A histidine on a helix, next to an exposed stretch of β-strand, is the landmark of this site. The target is an AsnC/Lrp ligand-binding domain protein, a transcription regulator from candidate-phyla bacteria, and the binder is a nanobody, numbered sequentially along its chain. Every structure and every change in binding described here is computed from modelled interfaces, not measured.

Target sequence: MSAFILMKVKPSSADRVLNEAKNIEEIKEVHLVTGIYDIIAVVEVNDLKKLGETVAEKIHCIDGVSSTITCIVVR

Starting nanobody: QVQLAESGGGLVQAGGSLRLSCAASGRTDSLYVEGWFRQAPGKERDFVAGIRVSTGSTYYADSVKGRFTITRDNYKNTLYLQMDSLKPEDTAVYYCKGVEYDGGALEFNAVWGQGTLVTVSS

Co-folded model of the target and the binder:
Amino acid sequence: MSAFILMKVKPSSADRVLNEAKNIEEIKEVHLVTGIYDIIAVVEVNDLKKLGETVAEKIHCIDGVSSTITCIVVR
Amino acid sequence: QVQLAESGGGLVQAGGSLRLSCAASGRTDSLYVEGWFRQAPGKERDFVAGIRVSTGSTYYADSVKGRFTITRDNYKNTLYLQMDSLKPEDTAVYYCKGVEYDGGALEFNAVWGQGTLVTVSS
Repeated sequence: MSAFILMKVKPSSADRVLNEAKNIEEIKEVHLVTGIYDIIAVVEVNDLKKLGETVAEKIHCIDGVSSTITCIVVR
Repeated sequence: QVQLAESGGGLVQAGGSLRLSCAASGRTDSLYVEGWFRQAPGKERDFVAGIRVSTGSTYYADSVKGRFTITRDNYKNTLYLQMDSLKPEDTAVYYCKGVEYDGGALEFNAVWGQGTLVTVSS
């Protein structure tokens, strides 16, 4: 299953978050974006449990990530 | 909102041990994970250890595996970090972090304590 993870990060942390997110196996793409969010990651995992673990345990282990919203791909 | 308060920092000799505590108050039923981060002088703040509140599943930075143990007392809503075999490079301000869960929106929000200083002398 695929999801977009919309992240708000501290302004000084954007480069760090981009670089560290690339080390997360489940993240296939990560991009700095314009708008009300700062970074969007594309995550591919087998189930909702693994999705929650990836976001809460791996993405939130990166200093500077202040909040995330998970958007699950439906088509 | 959950509020986090660390305690237990201090001065300890290399090879020694110290236990940090982080008391959670407020909306503690929303905590999905809790963890410890540290910031050494002149360095960025880095992950140390984390625990998933509902299962007790733990995970550690490689630099502390086998020396540090994270635990949580779910009755007291208190997170602990047992630090053994301390080294001078473990000197840092240690921060407690919570990740709050909003199940309806799949939203995770970080909340931080104020930090407690640990100094490991040689």

That histidine is the target's H60. In the starting model, the binder's CDR3 surrounds it with K97, V99 and F108, and pairs backbone to backbone with the target strand from S66 to T70. The binder's CDR1 rests on target A56, its CDR2 reaches target E53 and E57, and its framework covers target C61, D63 and R16. Each mutant is built on the best design so far, called the parent, and compared with it.

Bearing L106→Y, the binder is predicted to bind the target with about unchanged strength. This CDR3 leucine makes a backbone hydrogen bond with target T70 and lies against T70 and I72, and tyrosine does the same. The position seems to have room for a ring, and the main-chain pairing is undisturbed. With no gain, the parent stays.

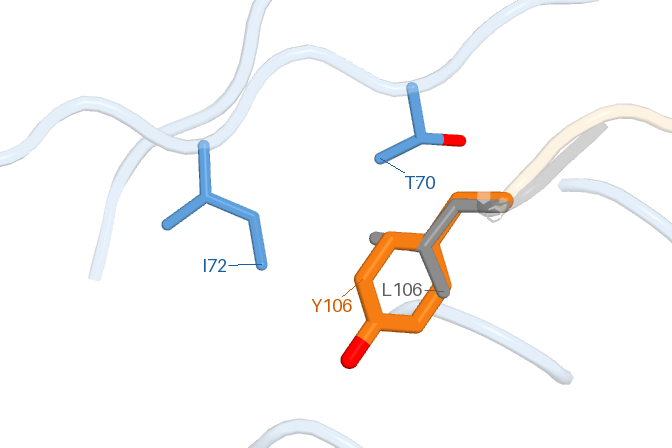
L106→Y beside target T70 and I72, with the old side chain in gray, the new one in orange and the target's residues in blue. In every panel, a dashed line is a polar contact in that particular model; only those that persist from model to model count as bonds in the text.

Predicted binding with L106→I and A110→V worsens sharply. The model cannot place this mutant reliably, so there are no new contacts to read. In the parent, these residues hold the two ends of the CDR3 strand pairing, at target T70 and S66. Both replacements branch at the β-carbon and might crowd the paired backbones, but their effects cannot be separated.

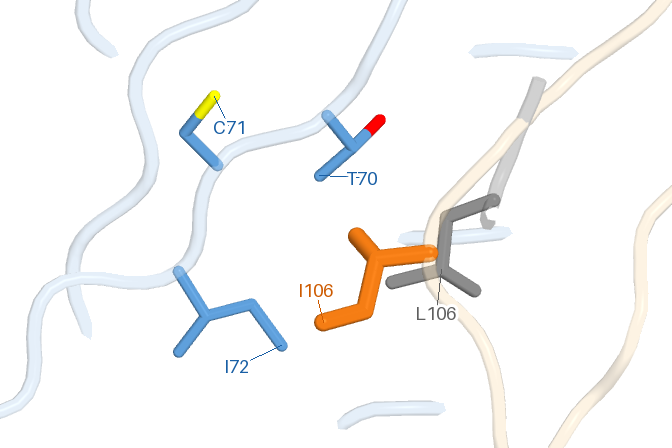
L106→I, shown with target T70, C71 and I72.

V99→W likely disfavors complex formation, and by a wide margin. The parent's valine, in CDR3, sits against target H60, while the tryptophan mutant has no dependable bound position. An indole is probably too large for the space between the loop and the helix.

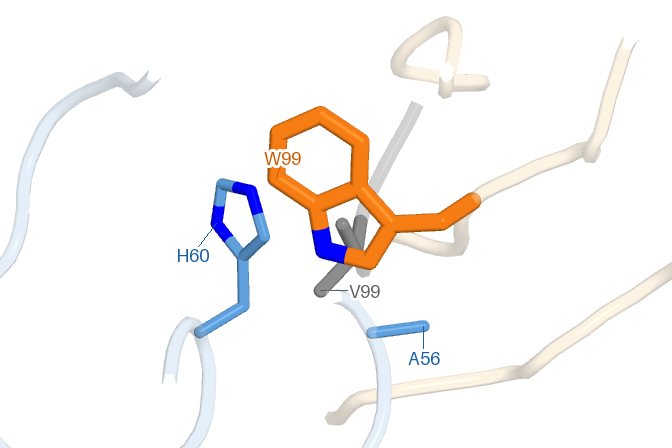
V99→W near target A56 and H60.

Together, V99→T and L106→Y are predicted to make the binder far less potent than the parent at binding the target. The modelled complex becomes too uncertain to show what happens at target H60 or T70. Since Y106 alone is tolerated, suspicion falls on T99. Threonine has nearly the shape of valine but swaps a methyl for a hydroxyl, which suggests that the contact with H60 needs to be nonpolar.

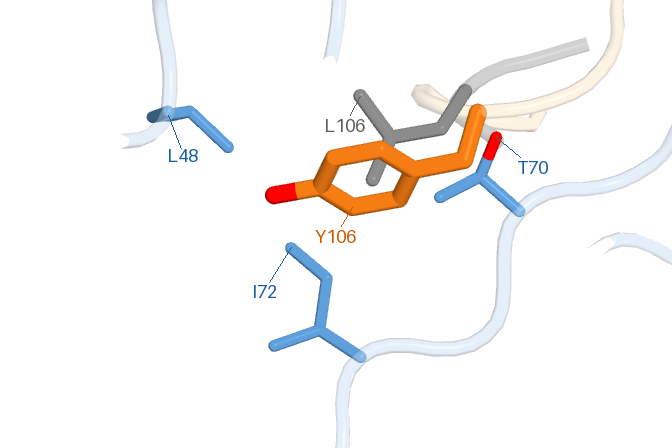
L106→Y, with target L48, T70 and I72 drawn.

Carrying R52→I, the binder greatly underperforms the parent in predicted binding. The CDR2 arginine lies against target E53 and forms salt bridges with E53 and E57. Isoleucine can do nothing for those carboxylates, and no convincing complex emerges. Losing a positive charge opposite an acidic face of the helix is a plausible cause.

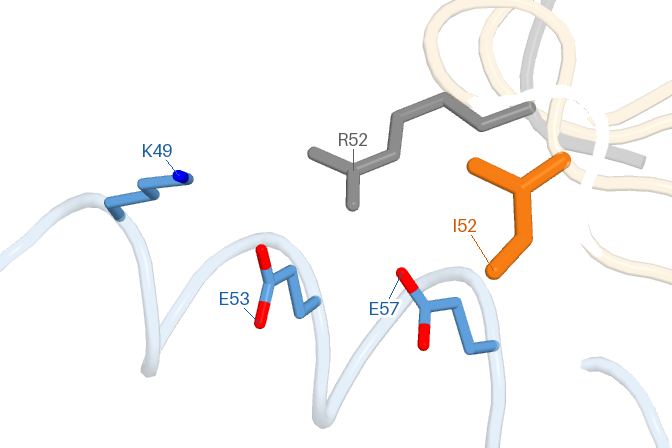
R52→I, shown with target K49, E53 and E57.

Against the target, the A110→H mutant performs far worse than the parent in the model. The CDR3 alanine tucks against target S66 while their backbones hydrogen-bond. With histidine there, the binder's placement is unresolved. A ring so close to the paired strands may keep them from meeting.

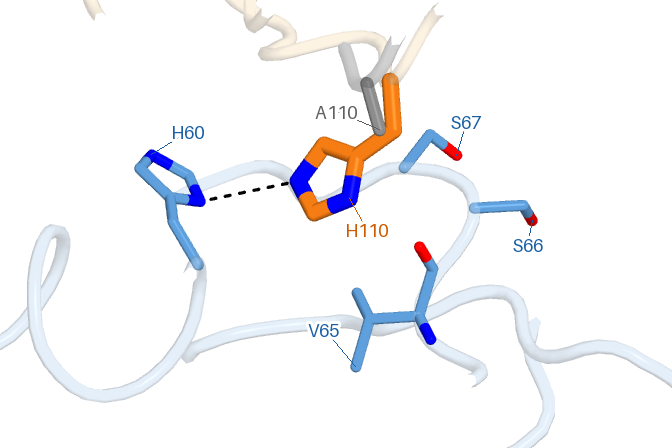
A110→H among target H60, V65, S66 and S67.

Bearing K97→V and V99→Q, the binder is expected to bind much less strongly, and its docking cannot be trusted. In the parent, both CDR3 residues address target H60, the lysine through a hydrogen bond to its backbone and the valine through packing. Valine at 97 cannot donate that bond, and glutamine at 99 turns a nonpolar contact polar. Either could be responsible.

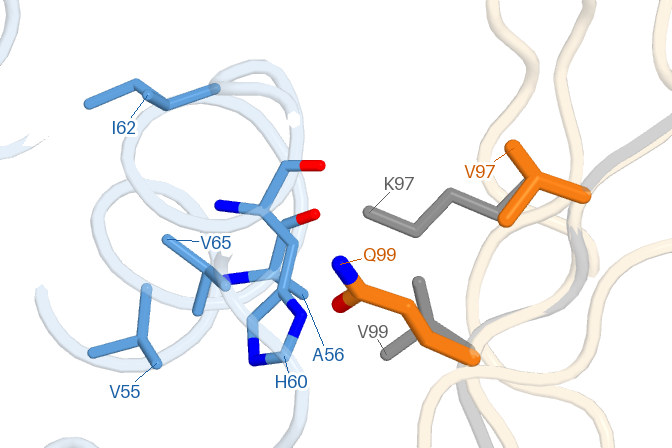
K97→V and V99→Q, laid onto the parent's pose beside target V55, A56, H60, I62 and V65.

Computed binding with Y59→H and A110→Y falls steeply, again without a credible complex. The parent's Y59, in CDR2, lies across target E57 and C61, and histidine offers a smaller, more polar ring for that job. Tyrosine at 110 is bulkier than the histidine already tried beside target S66. Crowding there could be enough to explain the loss, so this mutant says little about position 59 itself.

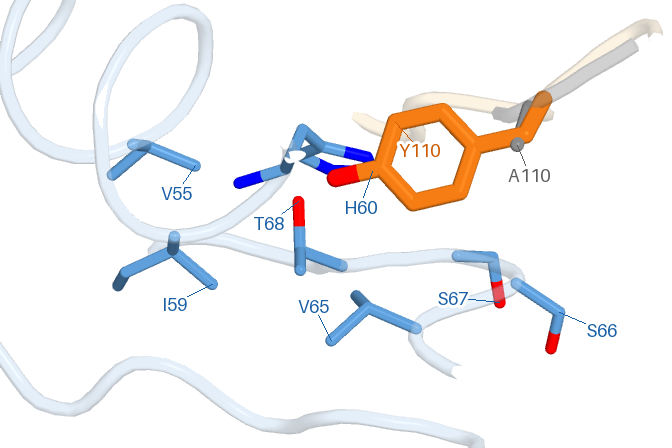
A110→Y, laid onto the parent's pose among target V55, I59, H60, V65, S66, S67 and T68.

L106→Y with N109→T likely favors complex formation, and by a wide margin. Y106 keeps the backbone bond and packing with target T70, though it no longer reaches I72. Further along CDR3, N109 only grazes target S66 and S67, whereas T109 settles against S67. Because Y106 alone makes little difference, the threonine is the probable source of the gain, although it may need the tyrosine alongside it. Threonine favors extended backbone more than asparagine does and may steady the pairing strand. The gain comes even though binder R52 loses its salt bridge to target E53. Both mutations are carried forward in the new parent.

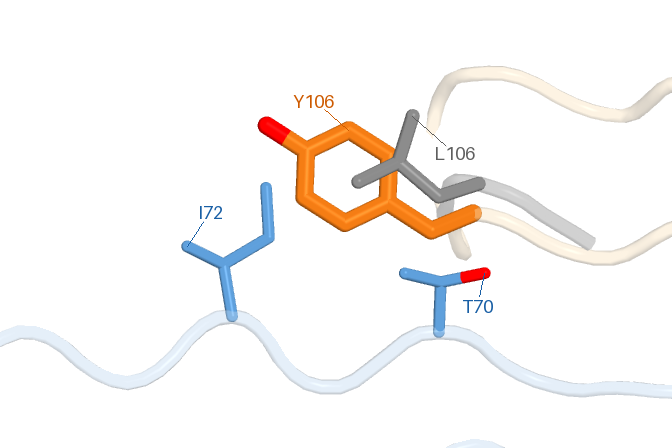
L106→Y next to target T70 and I72.

E107→Q is predicted to leave the binder far less potent than this parent. Glutamate and glutamine both rest against target I69 from the CDR3 strand, so the contacts do not explain the drop. The negative charge may matter at longer range or within the binder itself, but that is conjecture.

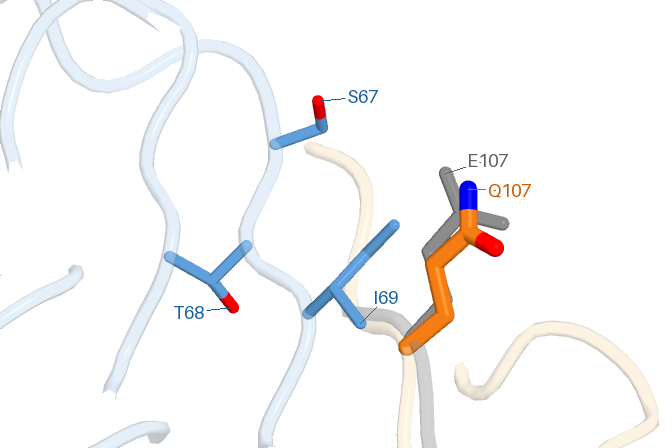
E107→Q along target S67, T68 and I69.

With K97→L, the binder falls far short of the parent in modelled binding. The lysine's hydrogen bond to the backbone of target H60 disappears, and leucine only brushes that residue. Contacts also go elsewhere: binder R45 loses its backbone hydrogen bond to target R16, binder D46 loses its salt bridge to R16, and binder Y59 comes away from target C61. The lysine appears to help seat the whole nanobody, a role that would also fit the earlier loss in the mutant containing V97.

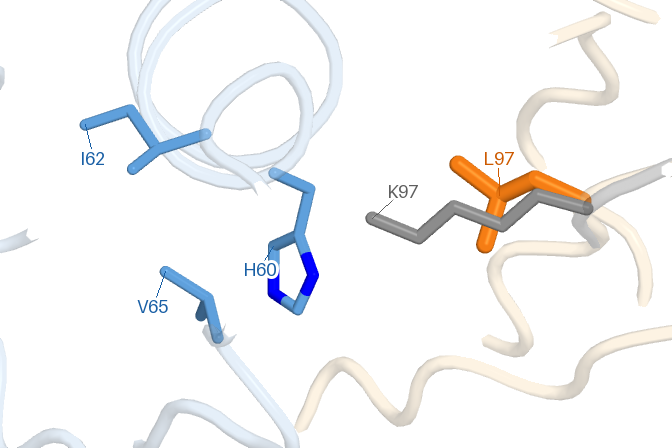
K97→L beside target H60, I62 and V65.

The mutant combining Y59→D and F108→L performs far worse than the parent in the prediction, with no well-defined complex. Aspartate replaces the ring lying on target E57 and C61, and would bring a negative charge close to E57. Leucine shrinks the CDR3 side chain that spans target V55, A56 and H60. Repulsion and lost packing are both plausible, and this pair cannot distinguish them.

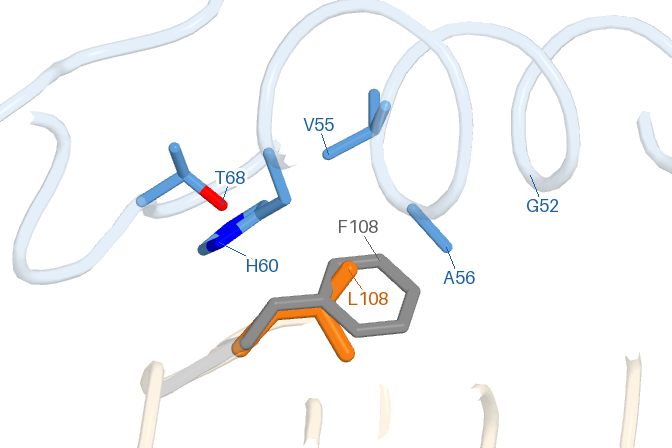
F108→L, shown with target G52, V55, A56, H60 and T68.

Bearing Y32→L, the binder is predicted to bind much more weakly. The CDR1 tyrosine covers target A56, and the model finds no reliable arrangement for the leucine mutant. An alanine leaves a shallow patch on a helix, which a broad, flat ring may cover better than a branched aliphatic side chain can.

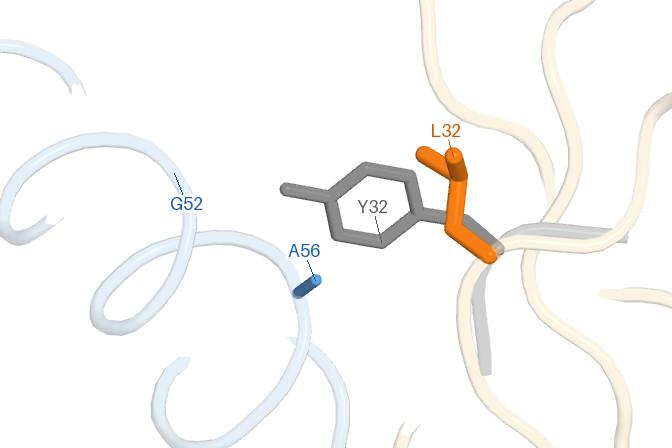
Y32→L near target G52 and A56.

Predicted binding with V33→T improves. The CDR1 valine presses on target A56, while threonine makes only light contact with A56 and E57. A hydroxyl may be more comfortable than a methyl beside the glutamate, but no new hydrogen bond appears, and the contacts alone do not account for the gain. T33 joins Y106 and T109 in the parent.

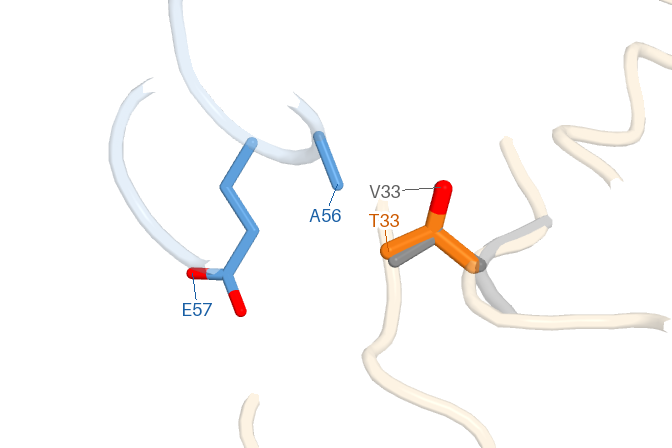
V33→T next to target A56 and E57.

F108→L, on its own, likely disfavors complex formation. Leucine keeps the backbone hydrogen bond with target T68 and still meets A56 and H60, but it loses the phenylalanine's contact with V55. The ring seems to be needed to fill the space beside the helix. This loss is milder than that of the pair with Y59→D, hinting that the aspartate adds a cost of its own, though the two mutants have different parents.

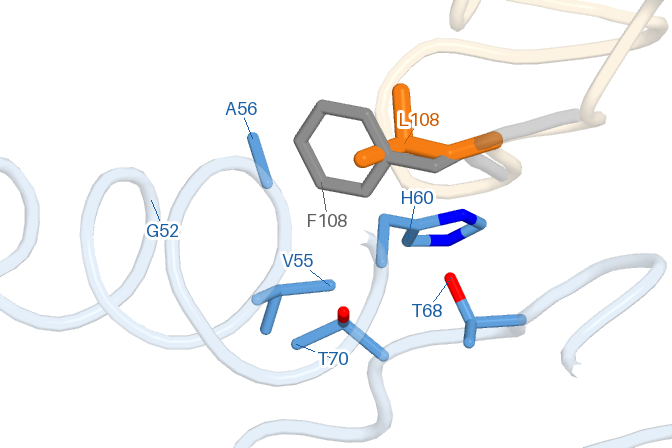
F108→L among target G52, V55, A56, H60, T68 and T70.

V99→L is expected to make the binder more potent than the parent at binding the target. Valine touches only target H60, while the longer leucine reaches both H60 and A56. Binder A110 stops packing against target S66 but keeps its backbone bond there. Taken with the tryptophan, threonine and glutamine mutants, this suggests that position 99 suits a nonpolar side chain of moderate size. L99 is kept.

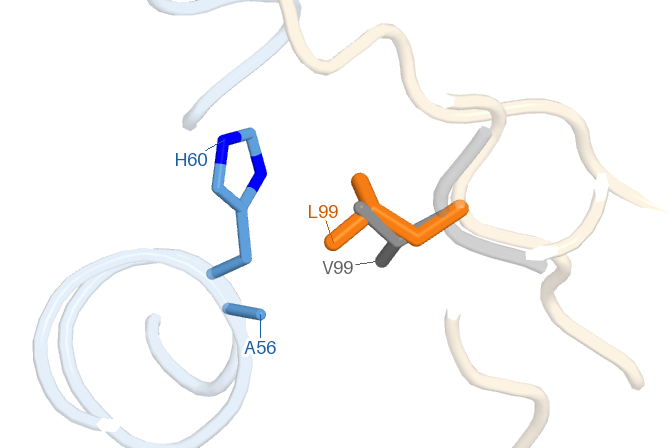
V99→L against target A56 and H60.

The best design overall carries V33→T, V99→L, L106→Y and N109→T. It is predicted to bind far better than the starting nanobody, and its interface is modelled with confidence.

Final nanobody: QVQLAESGGGLVQAGGSLRLSCAASGRTDSLYTEGWFRQAPGKERDFVAGIRVSTGSTYYADSVKGRFTITRDNYKNTLYLQMDSLKPEDTAVYYCKGLEYDGGAYEFTAVWGQGTLVTVSS

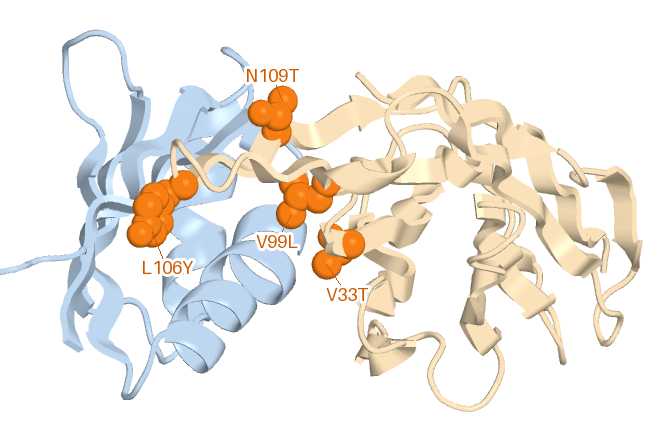
The whole final complex, with the target in pale blue, the binder in pale orange and the side chains that differ from the start as orange spheres.

The predictions favor a binder that grips the target's helix around A56 and H60 while pairing with the neighboring strand. On the helix side, that means aromatic rings at binder positions 32 and 108, a medium-sized aliphatic residue such as leucine at 99, and lysine at 97 to hydrogen-bond with the backbone of target H60. Threonine is preferred to valine at binder position 33.

On the strand side, the models keep backbone bonds from binder positions 106, 108 and 110 to target T70, T68 and S66. They accept leucine or tyrosine at 106, and favor glutamate at 107, a small residue at 110 and threonine at 109, the last tested only alongside Y106. Binder F37, F47 and Y59 cover target C61, while binder E44, R45 and D46 supply salt bridges to target R16 and D63. None of these is mutated alone, so their support comes mainly from the modelled structure.

The changes the predictions discourage are bulk at binder position 110, a polar or very large side chain at 99, leucine in place of the rings at 32 and 108, and neutral replacements for K97 or E107. Binder R52 also deserves caution: it is not among the final model's contacts, yet replacing it with isoleucine in the starting design brings a large predicted loss.